User: My target is a YdhG-like domain-containing protein from Eubacteriales, and my binder is a nanobody. How does the starting design sit on it?

Target: MEKLRGLILDCSPDITEKISWGMATFVLNGNLVHFSSQKRHLGFHPTPSAIKAFADQLGEYSYSKGTVQFPYDKPMPYDPIRKMVLFRVEEQQKK

Starting nanobody: QVQLQESGGGLEQAGDSLRLSCAASGLLDEDDVMGWFRQAPGKEREFVAYIFILDGSTYYTNSVKGRFTISRDNAKNTVYLQMNSLKPEDTAVYYCARKDLDDDYEDDDEDVYWGQGTQVTVSS

The two are predicted to dock like this:
Amino acid sequence: MEKLRGLILDCSPDITEKISWGMATFVLNGNLVHFSSQKRHLGFHPTPSAIKAFADQLGEYSYSKGTVQFPYDKPMPYDPIRKMVLFRVEEQQKK
Amino acid sequence: QVQLQESGGGLEQAGDSLRLSCAASGLLDEDDVMGWFRQAPGKEREFVAYIFILDGSTYYTNSVKGRFTISRDNAKNTVYLQMNSLKPEDTAVYYCARKDLDDDYEDDDEDVYWGQGTQVTVSS
Repeated sequence: MEKLRGLILDCSPDITEKISWGMATFVLNGNLVHFSSQKRHLGFHPTPSAIKAFADQLGEYSYSKGTVQFPYDKPMPYDPIRKMVLFRVEEQQKK
Repeated sequence: QVQLQESGGGLEQAGDSLRLSCAASGLLDEDDVMGWFRQAPGKEREFVAYIFILDGSTYYTNSVKGRFTISRDNAKNTVYLQMNSLKPEDTAVYYCARKDLDDDYEDDDEDVYWGQGTQVTVSS
């Protein structure tokens, strides 16, 4: 979790972090992304726009409109996560 | 627009069980998170538990782990909180809440829809 937290905060100096509903919540001009720690997977909630934009790069992971599941028994996909967070940063900066 | 209605609150003794229900008036989205919060007199509202509508994944605050179980019935648009081994410190107004994770509001509370609350009182 500390490596992931550092990766997200490095995407922009304007990102802040809080806990909301027991979830790690990252904020830049509104909610940016959420992470939910589950028993067997990490839930990544980058909003539907990010999942739609990166759907062709999520083929091995289970995902919905707004959620991607990252099993703990597989390597954490830091590069796709970084790309989606950077996409969300750009969206929040334009609003 | 989704409206939330809690029911099932009441007066119980320590060690007893109680089940709360939360009925949603509209269809819940797969990206919705449903949850329970509680507010004891003179205290701020605190998080209790959530459940993801999509896959049923749950999370509990430490003080209720092993005693409370959140569940859902998607066909009825209803979420439940089963409260076992009740303690006097569980006394509070319990609120059902819906969070839209697709929302990007600056204040997290502005993307949350609240029910009216149901009183749970646990005597020692």

Model: The structures here are computer models, and every effect on binding is predicted from them, not measured. Numbering is sequential along each chain, without an antibody scheme.

The binder surrounds target W21 with V33 from CDR1, framework residues F37 and F47, Y50 from CDR2, and A97, K99 and V112 from CDR3. Binder F52 and L101 lie against target M23 and H45. CDR1 hydrogen-bonds to the target's S64 to G66 loop, while the acidic CDR3 reaches target N31 and K95. This is our first template, the design on which changes are made.

User: What does D111N do in CDR3?

Model: D111 hydrogen-bonds to target N31. With asparagine, predicted binding is about the same, so the template stays. N111 only grazes N31, suggesting that this bond contributes little.

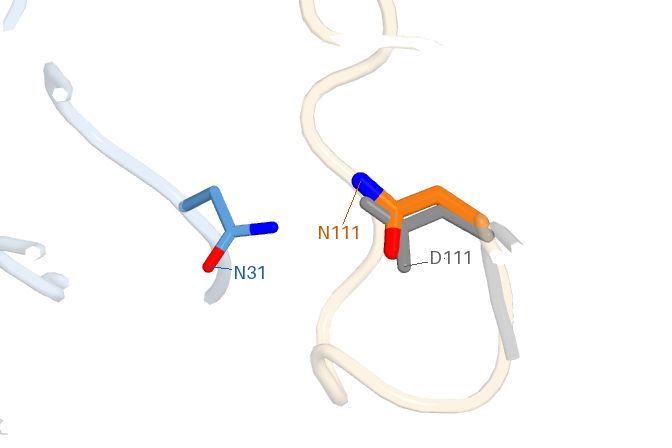
D111N beside target N31, with the old side chain gray, the new one orange and target residues blue. These views use one predicted model apiece and draw its polar contacts as dashes; the text counts only contacts that most of the models share.

User: And D111Q, a longer amide facing target N31?

Model: It ranks level with the template and is not kept. Q111 retains the hydrogen bond, so the negative charge appears dispensable here.

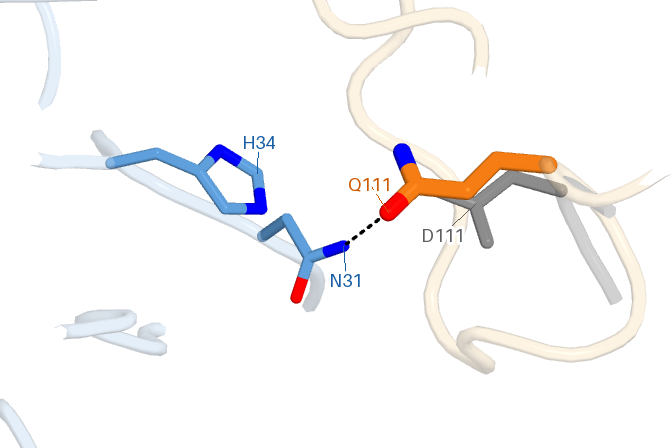
D111Q with target N31 and H34.

User: What about V112E?

Model: V112, in CDR3, rests against target W21. Predicted binding is stronger with glutamate, and this becomes the template. E112 still touches W21 and adds a hydrogen bond to it, which may outweigh the loss of a backbone bond between binder Y105 and target N31.

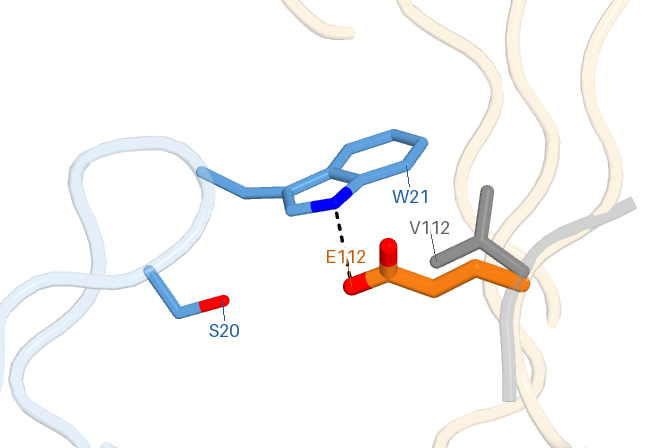
V112E with target S20 and W21.

User: How does F52Y+L54H fare in CDR2?

Model: F52 lies against target S36, Q38 and H45, and L54 against target S64 and T67. The design ranks far lower and is dropped. Y52 trades its former contacts for a hydrogen bond to T67, while H54 keeps only S64. Added polarity may pull the ring out of its seat, though either change could be responsible.

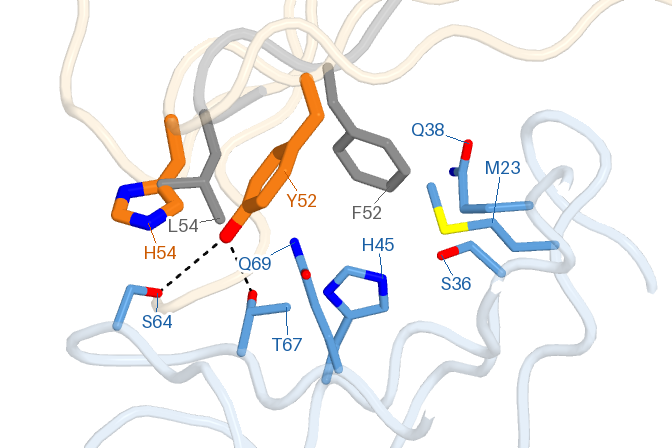
F52Y+L54H with target S36, Q38, H45, S64 and T67.

User: What happens with E106D?

Model: E106, in CDR3, just brushes target G30. Computed binding is essentially unchanged, and the template stands. The shorter aspartate settles against target N29 and G30, but that contact seems to be worth little.

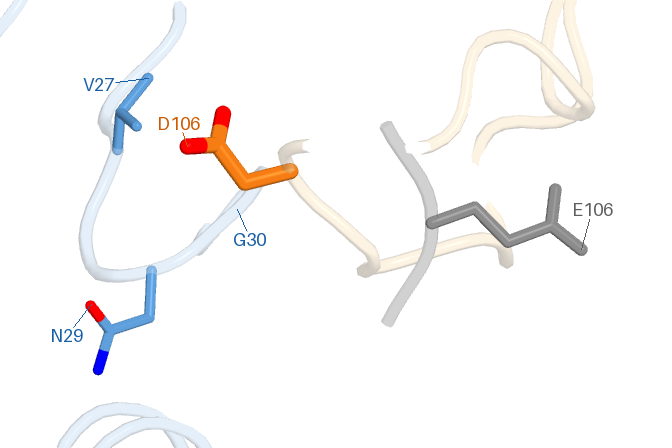
E106D near target V27, N29 and G30, with the old binder laid onto the new pose.

User: And removing a side chain with S57G?

Model: S57, in CDR2, touches target Q38. The prediction is about even, so serine stays. Glycine hardly reaches Q38, and binder L54 loses its contacts, while binder Y105 regains its backbone bond to target N31. These shifts may offset one another.

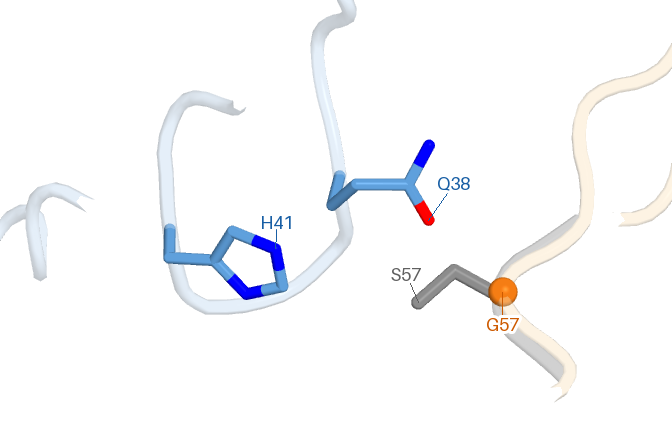
S57G with target Q38 and H41.

User: What does D104E do?

Model: In this template, CDR3's D104 touches target T47 and sits near the like charge of target E91. The design ranks about the same and is not carried forward. E104 keeps T47, hydrogen-bonds to target S49 and makes a backbone bond to target K95. Such bonds may do little more than replace bonds to water.

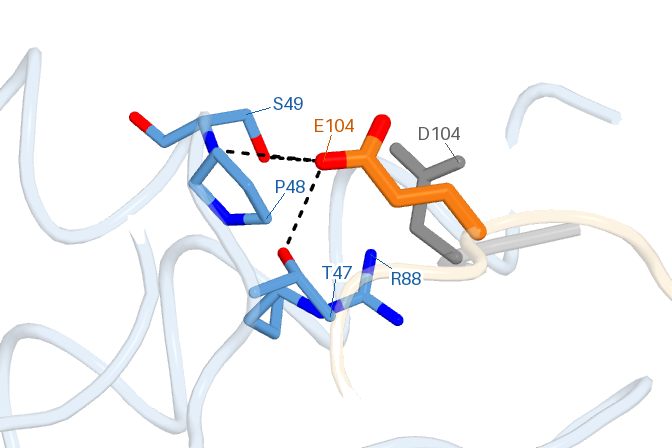
D104E with target T47, P48, S49 and R88.

User: How about F52V+E106H?

Model: F52 covers target S36, Q38 and H45, while E106 skims target G30. The pair comes out behind in the prediction and is set aside. V52 has no stable contact, whereas H106 hydrogen-bonds to target K95. Valine is probably too short to replace the ring, although the two effects are not separated.

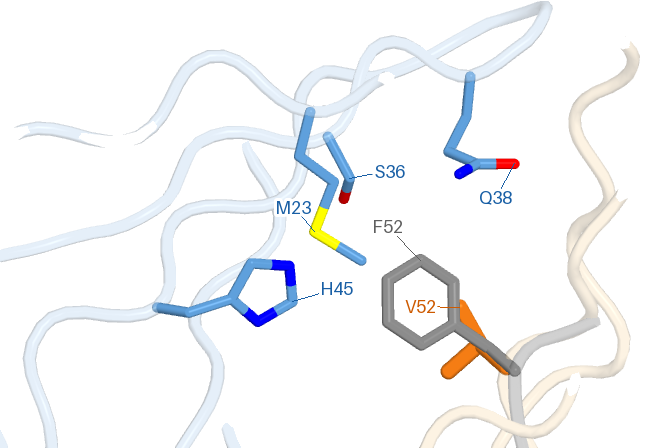
F52V with target M23, S36, Q38 and H45.

User: What about D102N?

Model: D102, in CDR3, leans on P48 in a target helix. Computed binding goes up, making this the template. N102 touches the same proline, so the contacts do not explain the gain. One possibility is that a neutral amide costs less than a charge to shield from water beside a nonpolar ring.

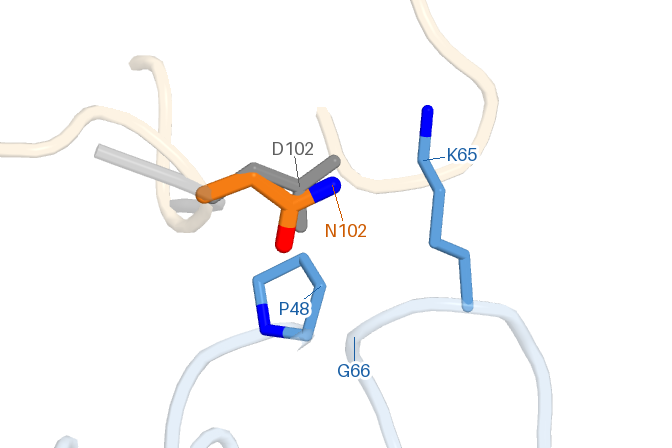
D102N with target P48, K65 and G66.

User: How does a larger ring, F52W, compare?

Model: F52 now sits against target M23, S36 and H45. Predicted binding is much weaker, so phenylalanine stays. W52 retains only H45, and binder E30 and L54 lose contact with target S64 and T67, respectively. The indole seems too bulky for this space.

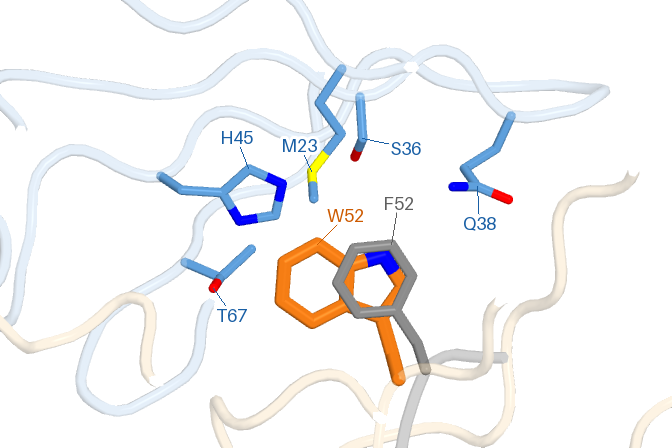
F52W with target M23, S36, Q38, H45 and T67.

User: What comes of R98K+E112T in CDR3?

Model: R98 scarcely reaches target W21, while E112 touches it and hydrogen-bonds to it. The pair is favored by the calculation and becomes the template. K98 remains marginal, T112 rests on W21 without the bond, and binder D108 gains a hydrogen bond to target S20. A compact, neutral threonine may suit this acidic loop, but neither change can be credited alone.

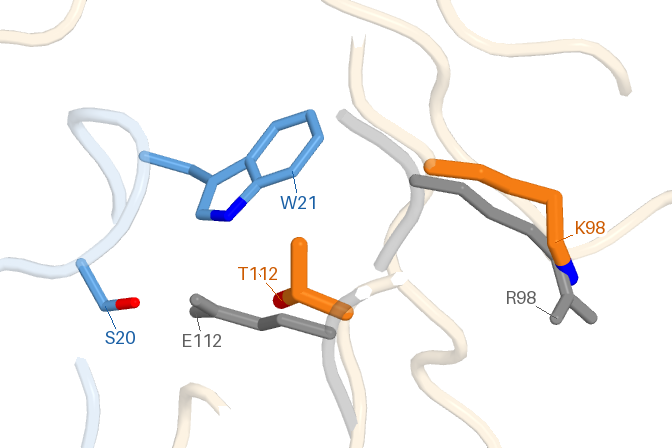
R98K+E112T with target S20 and W21.

User: What if N102D puts the aspartate back?

Model: N102 rests on target P48. Computed binding goes down, and the template keeps asparagine. D102 holds the same contact, and binder K99 even gains a hydrogen bond to target S20. Together with the earlier swap, this suggests that the charge itself is unwelcome here.

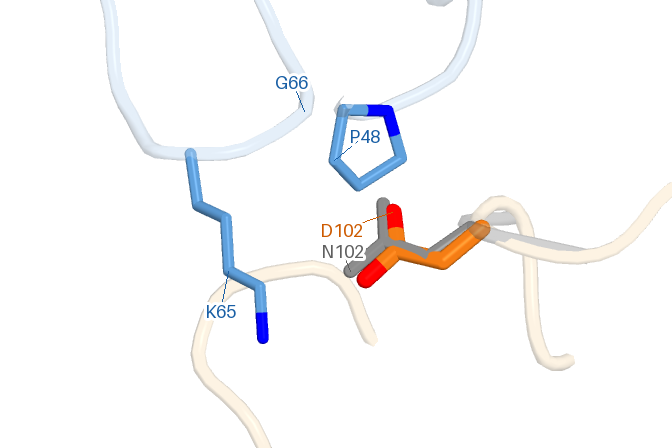
N102D with target P48, K65 and G66.

User: And S57Y?

Model: S57 sits against target Q38. Tyrosine is strongly disfavored by the calculation and is not kept. It still touches Q38 and hydrogen-bonds to the backbone of target S37, but binder Y50 loses its bond to Q38. Binder D104 and D108 also lose links to target K95 and S20. Since glycine is tolerated, the likely problem is bulk shifting the binder.

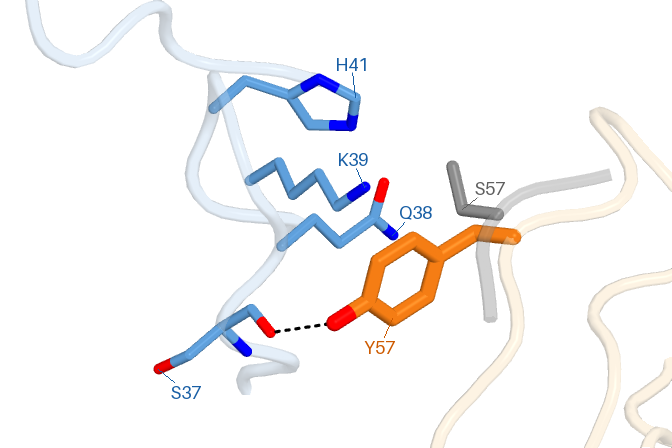
S57Y with target S37, Q38, K39 and H41.

User: What does N102W+E106Q do?

Model: N102 contacts target P48, and E106 grazes target N29 and G30. The design comes out far behind in the prediction, leaving the template in place. W102 spreads over target T47, P48, K65 and G66, and Q106 meets G30, but binder F47 and L54 lose contact with target G22 and T67. The tryptophan may wedge the surfaces apart, though its effect is not isolated.

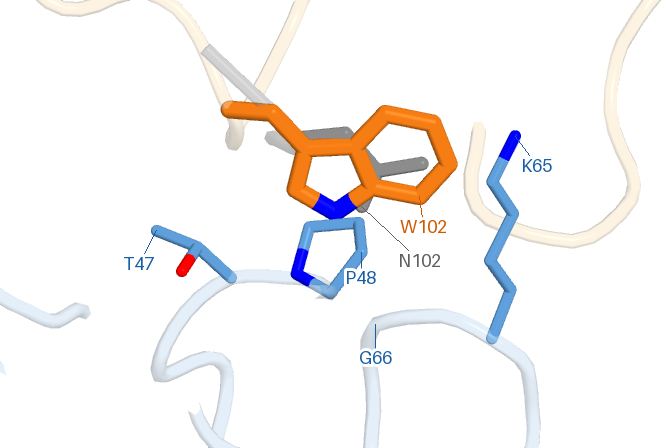
N102W with target T47, P48, K65 and G66.

User: How does F52R+E106Y fare?

Model: F52 lies on target M23, S36 and H45, with E106 at the fringe of target N29 and G30. Predicted binding is weaker, so neither change is kept. R52 brushes several residues without settling on any, while Y106 bonds to target N31 through its backbone. A flexible, charged side chain is probably a poor substitute for the flat ring, though Y106 may share the cost.

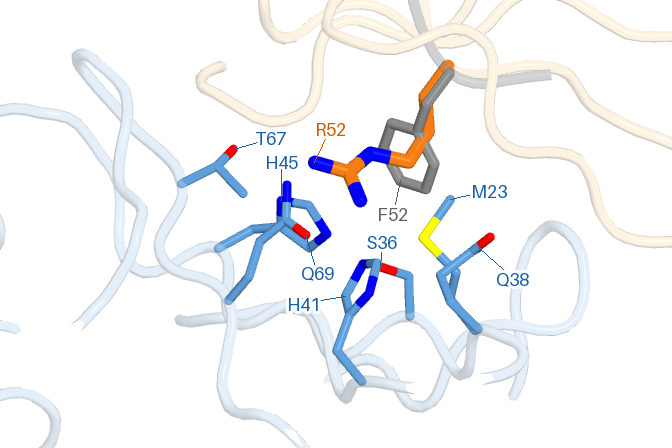
F52R with target M23, S36, Q38, H41, H45, T67 and Q69.

User: What about K99R+N102D?

Model: K99 lies along target W21 and H34, and N102 against target P48. This ranks lower and is dropped. R99 keeps W21, loses H34 and hydrogen-bonds to target S20, while D102 stays on P48. Since N102D alone is disfavored, it could account for the result.

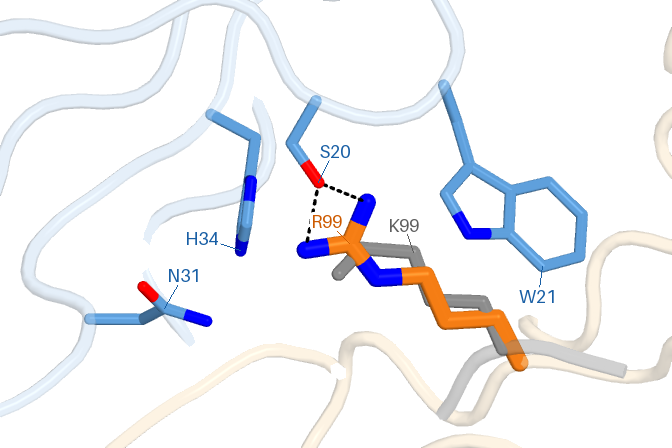
K99R with target S20, W21, N31 and H34.

User: And K99R+Y105S?

Model: K99 touches target W21 and H34, and Y105, also in CDR3, pairs backbone to backbone with target N31. The design comes out ahead in the prediction and becomes the template. R99 stays on W21 and hydrogen-bonds to target T25 and the backbone of target S20. S105 makes only glancing contacts, but binder D103 now bonds to N31, and binder D104 gains a salt bridge to target R88. Arginine's several hydrogen-bond donors and a loop rearranged around the smaller serine may both contribute.

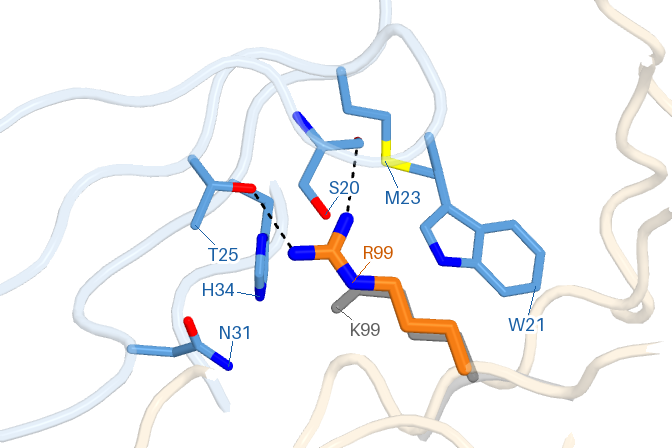
K99R with target S20, W21, M23, T25, N31 and H34.

User: What happens with R99Y?

Model: R99 lies on target W21 and bonds to target S20 and T25. Computed binding goes down, so arginine stays. Y99 touches target W21, M23 and H34 and hydrogen-bonds to target N31 and H34. However, arginine's bonds disappear, binder D108 leaves target V27 and G30, and binder D109 loses its salt bridge to target K18. The rigid, neutral ring may support the acidic loop less well.

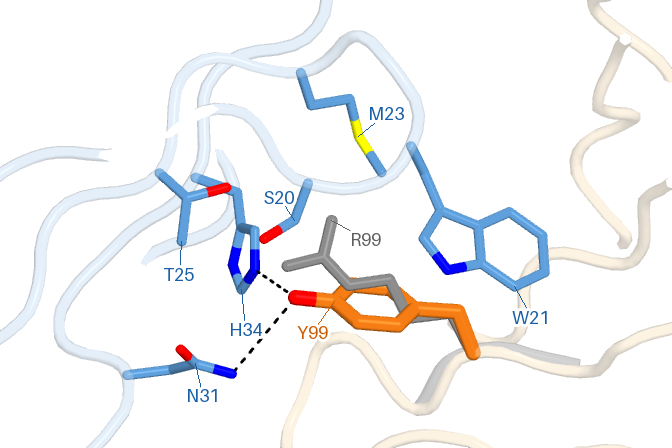
R99Y with target S20, W21, M23, T25, N31 and H34.

User: Which design is best overall?

Model: The one carrying R98K+K99R+D102N+Y105S+V112T, all in CDR3. Its predicted binding is much stronger than that of the start, and its interface is modelled with confidence.

Final nanobody: QVQLQESGGGLEQAGDSLRLSCAASGLLDEDDVMGWFRQAPGKEREFVAYIFILDGSTYYTNSVKGRFTISRDNAKNTVYLQMNSLKPEDTAVYYCAKRDLNDDSEDDDEDTYWGQGTQVTVSS

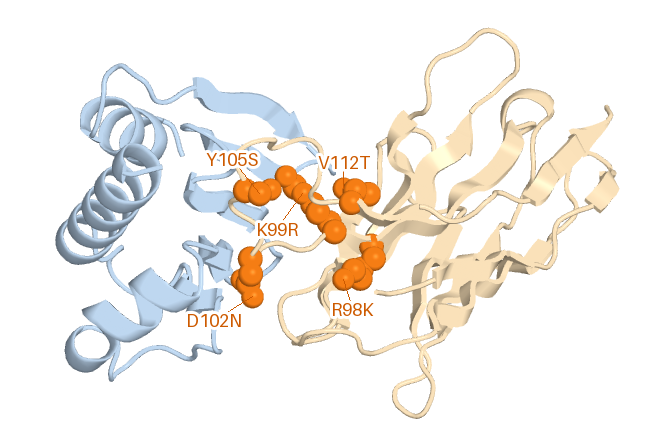
The whole final complex, with the target pale blue, the binder pale orange and side chains that differ from the start as orange spheres.

User: What does this target want from a binder?

Model: The predictions favor enclosing target W21 with binder V33, F37, F47, Y50, A97, R99 and T112, and covering target M23 and H45 with binder F52 and L101. Around that core, the best model pairs binder acids with target K18, K65, R88 and K95.

On the binder, the calculation prefers phenylalanine at 52, a small residue at 57 and neutral asparagine at 102. It favors arginine at 99 together with serine at 105, and threonine at 112 together with lysine at 98. Positions 104, 106 and 111 tolerate conservative changes.

The predictions argue against replacing F52, adding bulk at 57, or using tyrosine at 99 or aspartate at 102, and probably against tryptophan at 102 too. Large side chains that gain local contacts while displacing others tend to rank lower.